The target was a peptidase C39-like domain-containing protein from Cyanobacteriota. The site was a patch where two strands and their connecting loop lay alongside a second loop near the C-terminus, bordered by helices. The binder was a helical minibinder of 65 residues. Every structure and every judgment of binding here came from computational prediction, not from measurement.

Target sequence: MSKILDYVPQPDAHTCQSACIAKVLGTTNVAEIRSALNSIGTPGDPHVMGDYLKSRVKSYKFLESGSLIDAKEAIDDGCVVITHGWFTQSGHVICLIGHEPDSRTLSYRFIVDDPWEEFNFPDARYIPGRSGDNVRYSSYGVYAYCVASSSYEHAAQIYAQGQLMSSEKGAWLHIIKN

Starting binder sequence: RKFESAEELRDFFADYLEENGFAEYAAVLRSIPPERLPAAGIDAPKDDENVAFLKVRKLLLKTLQ

Predicted starting complex, target first:
Amino acid sequence: MSKILDYVPQPDAHTCQSACIAKVLGTTNVAEIRSALNSIGTPGDPHVMGDYLKSRVKSYKFLESGSLIDAKEAIDDGCVVITHGWFTQSGHVICLIGHEPDSRTLSYRFIVDDPWEEFNFPDARYIPGRSGDNVRYSSYGVYAYCVASSSYEHAAQIYAQGQLMSSEKGAWLHIIKN
Amino acid sequence: RKFESAEELRDFFADYLEENGFAEYAAVLRSIPPERLPAAGIDAPKDDENVAFLKVRKLLLKTLQ
């Protein structure tokens, strides 16, 4: 039925982009995808990822500078959104797969497949051994790390300041139906 | 973004709250006359979207305790 897999973890520290791509292509062959991306360019480069994806999915749209509103609308339209964030010093790639109310903030949070582990925004670090499968990331966290920041340290500062501007453009968004 | 008026600010965040599943909070916010928002410290047009929402949230959590 659905081509898109439930969850694909990254097998090593360098394959977050490849695991997210594997999920939306319906395969667990992460190493094969990594090799293919390397033959095009830098695997985490959004344009390299887009060149690989655009002929392999039913629908592909890339926003060079999207907002969390763009991501929510895409999800409401039945898409999966691959985005990039400063979850590590070199950057990281995650899948936004849903959103829901967040009563702690009277805002929303994303349902996320993080191919590494679950990130803890208050502590600004991953929770060792905690699966990234279907985790809930606050819109404040996704804003800070994927939209508004230019580094890991900058992202942590934005989150600690409690900032969220859902209409602000800044994220690389791969919007996918498959 | 910034808002041109207290009415625009109120209506924007009421819609935002409703879209996010907080209809009771949205209804309360809509019931507040815009001219009363400054007494809660909400300052259109000076407050940006982020600052404005923090103040709206504080007001609504106090109101619905």

In the starting model, the binder's Leu17, Phe22, Tyr25, Phe53, Arg57 and Leu61 gathered around the target's Leu106. Binder residues Tyr16 and Asn20 met the adjoining Ser107 and Tyr108, while Glu49 and Asn50 lay against the target loop containing Met165. Each candidate was made from the best design so far, called the parent, and compared with it. Replacements always refer to the binder, and the residues they touched belong to the target.

The first candidate was Phe22Tyr + Glu49Phe. Phe22, in the loop after helix 1, had rested against Pro101, Asp102, Ser103, Leu106 and Ser107, and Glu49 of helix 4 against Met165. The candidate underperformed in silico, and no reliable bound arrangement emerged. An added hydroxyl may have fitted poorly in the surroundings of Phe22, or a rigid ring may have been a poor substitute for the flexible glutamate.

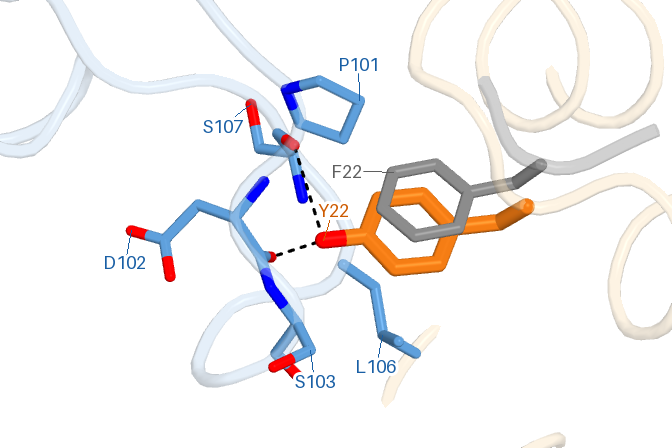
Phe22Tyr beside target residues Pro101, Asp102, Ser103, Leu106 and Ser107, with the old side chain gray, the new one orange and the target's residues blue. Here and below, any dashes link polar atoms that lie close in one sampled model; the text counts only contacts that most of the models share.

Phe22Trp + Tyr25Glu + Glu49Val changed the same two positions along with Tyr25 of helix 2, which had leaned on Leu106. Predicted binding was reduced, and the binder's placement became uncertain. Tryptophan needs more room than phenylalanine, and glutamate offers a charge where a leucine would favor a nonpolar partner, so either could have disturbed the packing.

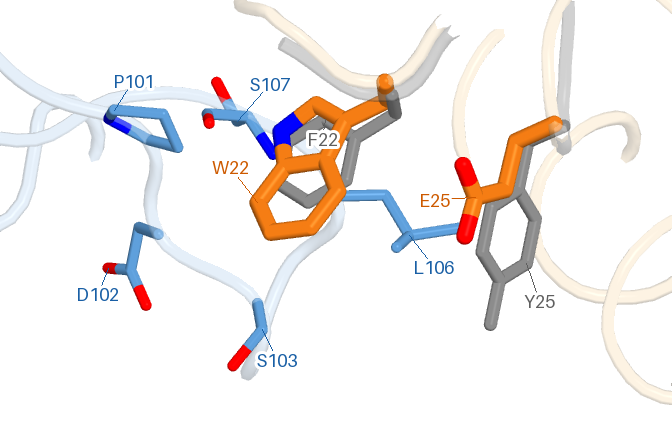
Phe22Trp and Tyr25Glu, overlaid on the parent's pose, near target residues Pro101, Ser103 and Leu106.

Next came Tyr16Lys + Phe22His. Tyr16, on helix 1, had hydrogen-bonded to Ser107 and lain against Tyr108, close to the patch covered by Phe22. The pair was predicted to weaken binding. No trustworthy complex was obtained, plausibly because two large aromatic surfaces had given way to more polar side chains.

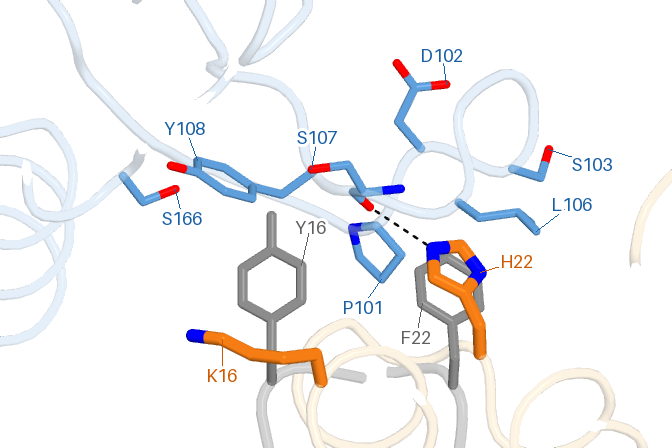
Phe22His and Tyr16Lys with target residues Pro101, Leu106, Ser107 and Tyr108.

In Tyr16Phe + Asn20Gln + Tyr25Arg, the changes at the two tyrosines were joined by one at Asn20, a helix 1 residue that had hydrogen-bonded to Lys72 and touched Ser107 and Tyr108. The result was a predicted loss, with no dependable model of the contacts. Even modest changes can alter polar geometry: phenylalanine lacks the tyrosine hydroxyl, and glutamine holds its amide one carbon farther out. The charge introduced beside Leu106 was another possible cause.

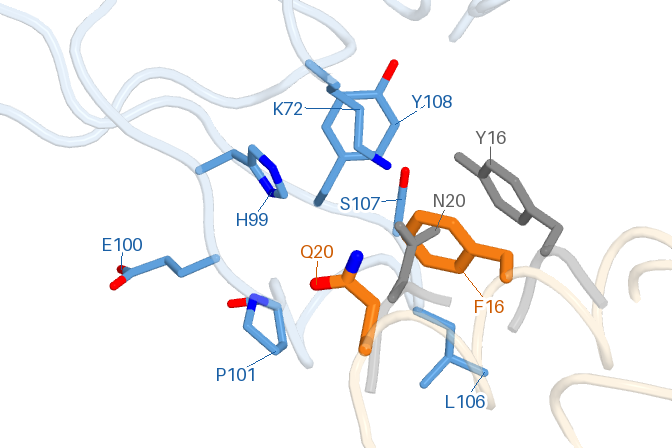
Tyr16Phe and Asn20Gln, overlaid on the parent's pose, near target residues Lys72, Ser107 and Tyr108.

Pro45Asp + Asn50Asp added two acidic side chains. Pro45 sat in a loop without lasting target contact, whereas Asn50 of helix 4 touched Gln163 and Met165 and hydrogen-bonded to the Leu164 backbone. This combination was predicted to be damaging and left the docking unresolved. Aspartate resembles asparagine in shape but cannot donate a side-chain hydrogen bond, which may have mattered here, as may the loss of proline's rigidity.

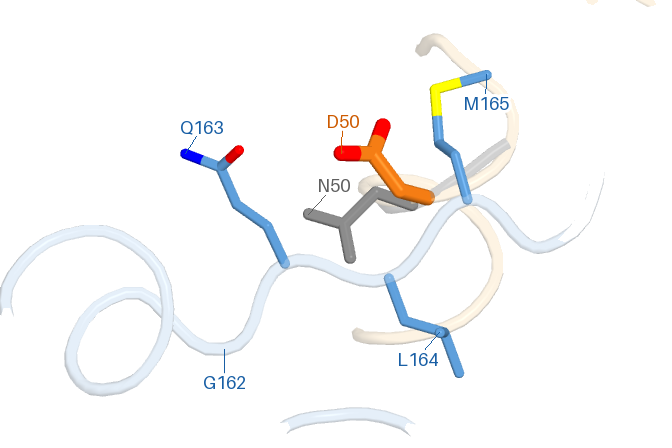
Asn50Asp beside target residues Gly162, Gln163, Leu164 and Met165.

Asn20Val + Tyr25Phe + Arg57Gln revisited the neighbors of Lys72 and Leu106 and also changed Arg57. That helix 4 residue had lain along Thr105 and Leu106, hydrogen-bonding to the Thr105 backbone and to Tyr140. The candidate underperformed its parent in silico and had no credible bound position. Valine has no polar group to offer Lys72 and glutamine lacks arginine's reach, so lost hydrogen bonds were a reasonable suspect.

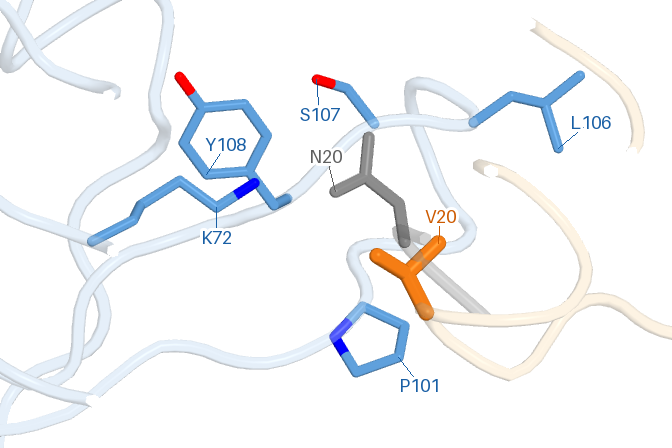
Asn20Val with target residues Lys72, Leu106, Ser107 and Tyr108.

Phe12Tyr + Glu19Lys altered two helix 1 residues, neither of which had been in steady contact with the target. It brought a large predicted gain and became the parent. Tyr12 only grazed Ile69 and Ser167, and Lys19 only brushed Lys72. Elsewhere, the binder's Tyr16 gained a hydrogen bond to Ser166, and its Asp48 settled against Met165. The benefit may therefore have been indirect, through better seating against that target loop, but it could not be assigned to either replacement.

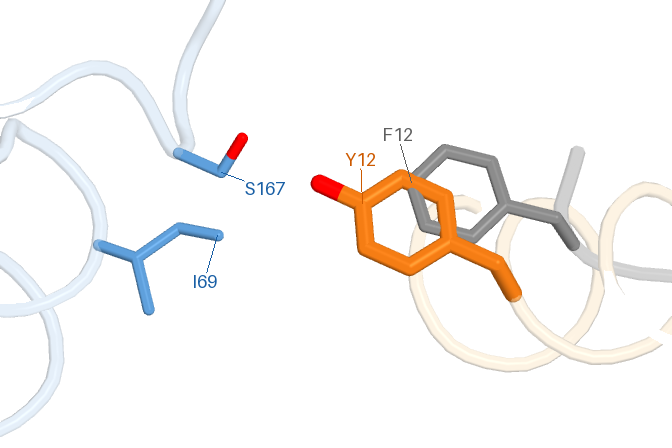
Phe12Tyr near target residues Ile69 and Ser167.

Glu4Ala + Ala27Glu involved the N-terminal loop and helix 2, again at positions with no persistent target contact. Predicted binding was improved, and both replacements were carried forward. Neither new residue engaged the target, although the binder's Leu17 regained the contact with Leu106 seen in the starting model. A subtle shift in the binder's fold was possible, but the contacts gave no direct explanation.

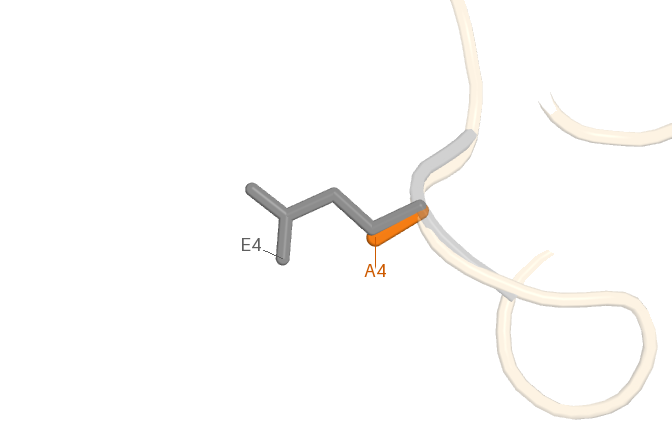
Glu4Ala, with no target residue close enough to be drawn.

Tyr16Lys + Phe22Asn was then tried. Tyr16 by now hydrogen-bonded to both Ser107 and Ser166 and rested on Tyr108, while Phe22 still covered the stretch from Pro101 to Ser107. The replacements were predicted to weaken binding greatly, and the complex could not be modelled with confidence. As with Tyr16Lys + Phe22His, polar side chains probably could not supply the broad packing of the original rings.

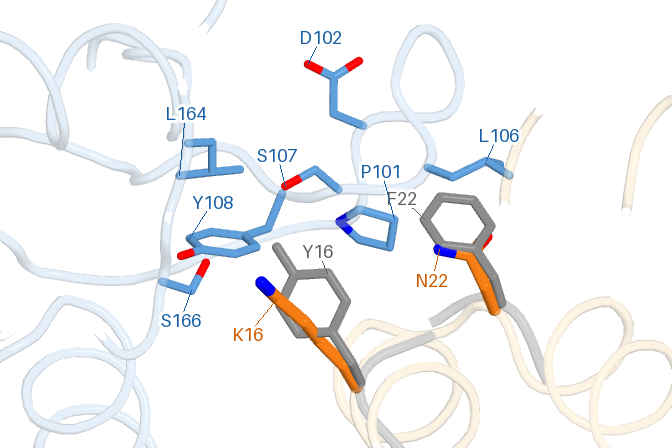
Phe22Asn and Tyr16Lys, overlaid on the parent's pose, near target residues Pro101, Leu106, Tyr108 and Ser166.

Tyr16His + Tyr25Arg exchanged the tyrosine between Ser107 and Ser166 and the one against Leu106. A large predicted loss followed, with no well-defined binding mode. Histidine may have been too short to reproduce the bonds of Tyr16, and arginine may have been too polar a neighbor for the leucine.

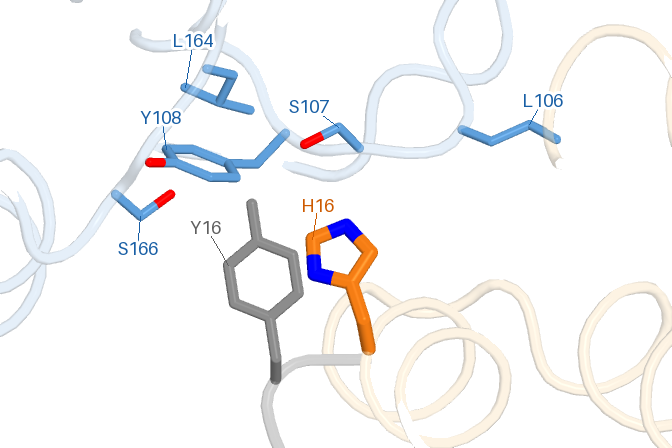
Tyr16His with target residues Ser107, Tyr108 and Ser166.

Tyr12Phe + Phe22His + Leu54Lys reversed the change at the residue skimming Ile69 and Ser167, replaced the ring beside Pro101 and Leu106, and charged a helix 4 position that had no regular target contact. The set was predicted to be severely damaging, and the binder found no reliable placement. Every candidate that altered Phe22 had fared poorly, making that change a likely contributor, though the missing Tyr12 hydroxyl could also have counted.

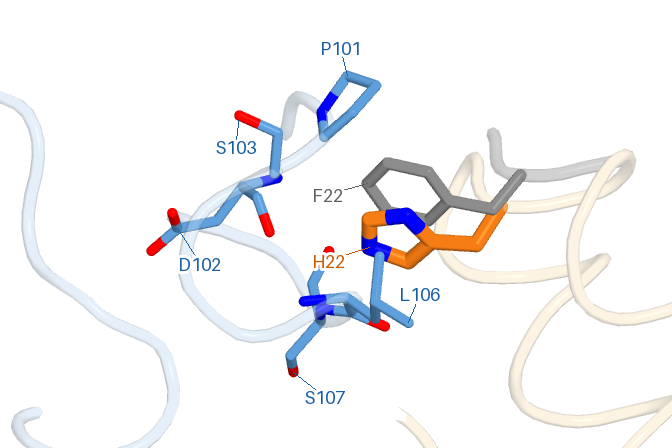
Phe22His, overlaid on the parent's pose, beside target residues Pro101, Asp102, Ser103, Leu106 and Ser107.

In Lys19Arg + Phe53Leu, the lysine had made only glancing contact with Lys72, while Phe53 of helix 4 had pressed against Leu106. Predicted binding was sharply reduced, and no convincing complex remained. Leucine is nonpolar but smaller than phenylalanine and lacks its flat face, so it may have left a gap beside Leu106.

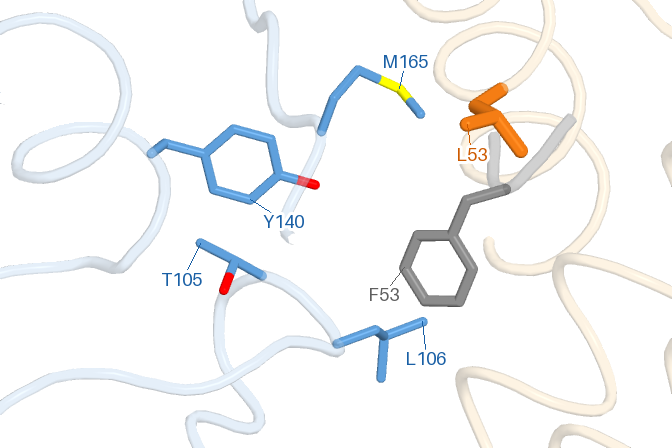
Phe53Leu among target residues Thr105, Leu106, Tyr140 and Met165.

Lys19Arg + Phe53Tyr + Arg57Asn changed those same residues plus the arginine linking Thr105 and Tyr140. It underperformed by a wide margin in silico, again without a settled position on the target. Asparagine was probably too short to make the arginine's bonds, and the hydroxyl at position 53 may have lacked a partner. Since both Phe53 variants also carried Lys19Arg, that shared replacement could not be ruled out.

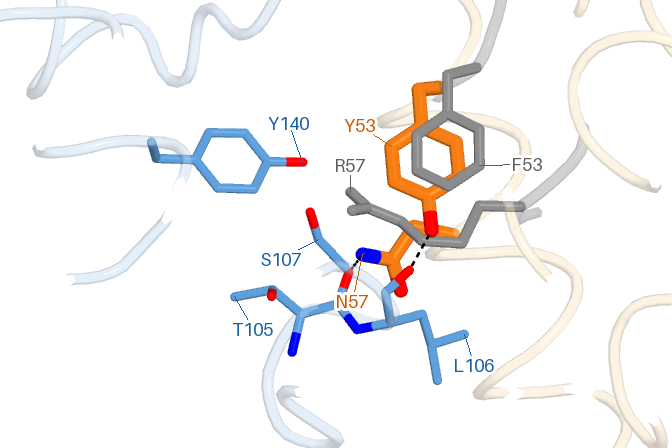
Phe53Tyr and Arg57Asn with target residues Thr105, Leu106, Ser107 and Tyr140.

Ser31Gly + Leu54Lys + Lys58Asp changed one residue in helix 2 and two in helix 4, none with a stable target contact. The combination was predicted to be advantageous and became the new parent. Lys54 now hydrogen-bonded to the backbone of Gly162, while Gly31 and Asp58 stayed clear of the target and the binder's Tyr16 lost its bond to Ser107. A long side chain ending in a donor suits an exposed backbone carbonyl, so Lys54 was a plausible, though unisolated, source of the gain. Its earlier appearance with Tyr12Phe + Phe22His showed why a poor combination need not condemn each member.

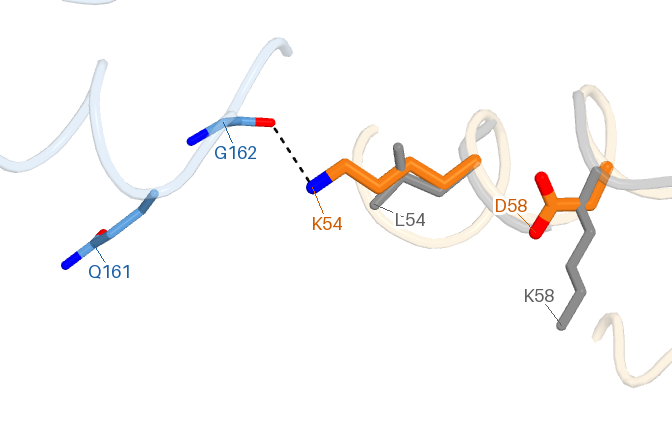
Leu54Lys and Lys58Asp near target residues Gln161 and Gly162.

Glu7Asp + Arg36Lys affected residues in helices 1 and 3 that made no sustained contact with the target. Predicted binding was essentially unchanged, and the parent was kept. The new side chains also stayed off the interface, and each preserved the original charge, which probably explained why they were tolerated.

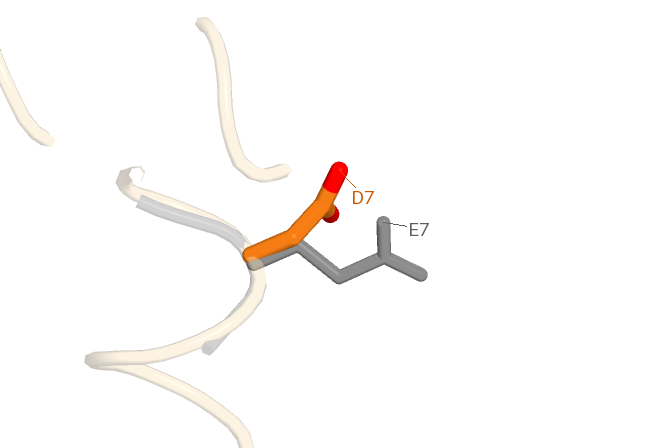
Glu7Asp, with no target residue near enough to appear.

Ala52Ser + Leu61Trp lay in helix 4. Neither residue held a steady contact in this parent, although Leu61 had touched Leu106 at the start. The outcome was a large predicted loss, with the bound arrangement left uncertain. Lost contacts did not account for it; a bulky tryptophan or a less helix-friendly serine may instead have disturbed the binder's own packing.

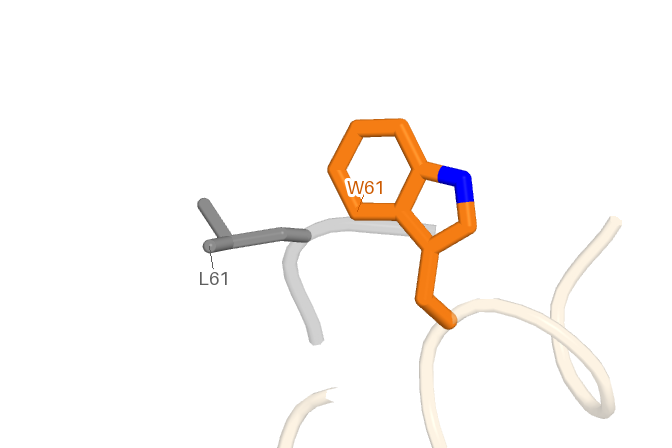
Leu61Trp, overlaid on the parent's pose, with no target residue close enough to be drawn.

The best design overall carried Glu4Ala + Phe12Tyr + Glu19Lys + Ala27Glu + Ser31Gly + Leu54Lys + Lys58Asp. It far outperformed the starting design in silico, and its interface was predicted with confidence.

Final binder sequence: RKFASAEELRDYFADYLEKNGFAEYAEVLRGIPPERLPAAGIDAPKDDENVAFKKVRDLLLKTLQ

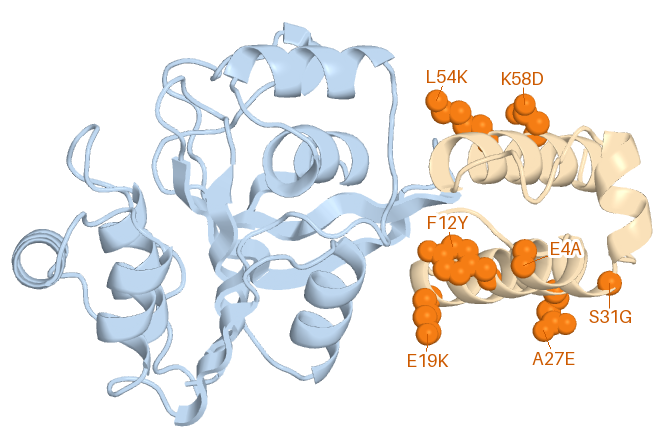
The whole final complex, with the target pale blue, the binder pale orange and the side chains that differ from the start as orange spheres.

For this target, the predictions favored nonpolar and aromatic packing around Leu106, supplied by the binder's Leu17, Phe22, Tyr25 and Phe53. Around that center they favored polar groups with the proper reach: Tyr16 resting on Tyr108 and bonding to Ser166, Asn20 bonding to Lys72 and the Leu106 backbone, and Arg57 bridging the Thr105 backbone and Tyr140. Along the target's C-terminal loop, the binder's Asp48, Glu49 and Asn50 lay against Met165, with hydrogen bonds running from Glu49 to Ser166 and Ser167, from Asn50 to the Leu164 backbone and from Lys54 to the Gly162 backbone.

The predictions argued against resizing the central rings or making them more polar, altering the established hydrogen-bonding side chains, and combining bulk at position 61 with serine at 52. Because replacements were always made in groups, these lessons were inferences rather than verdicts on single residues. Every predicted gain came from keeping the existing contact residues and changing positions at the rim of the interface or beyond it.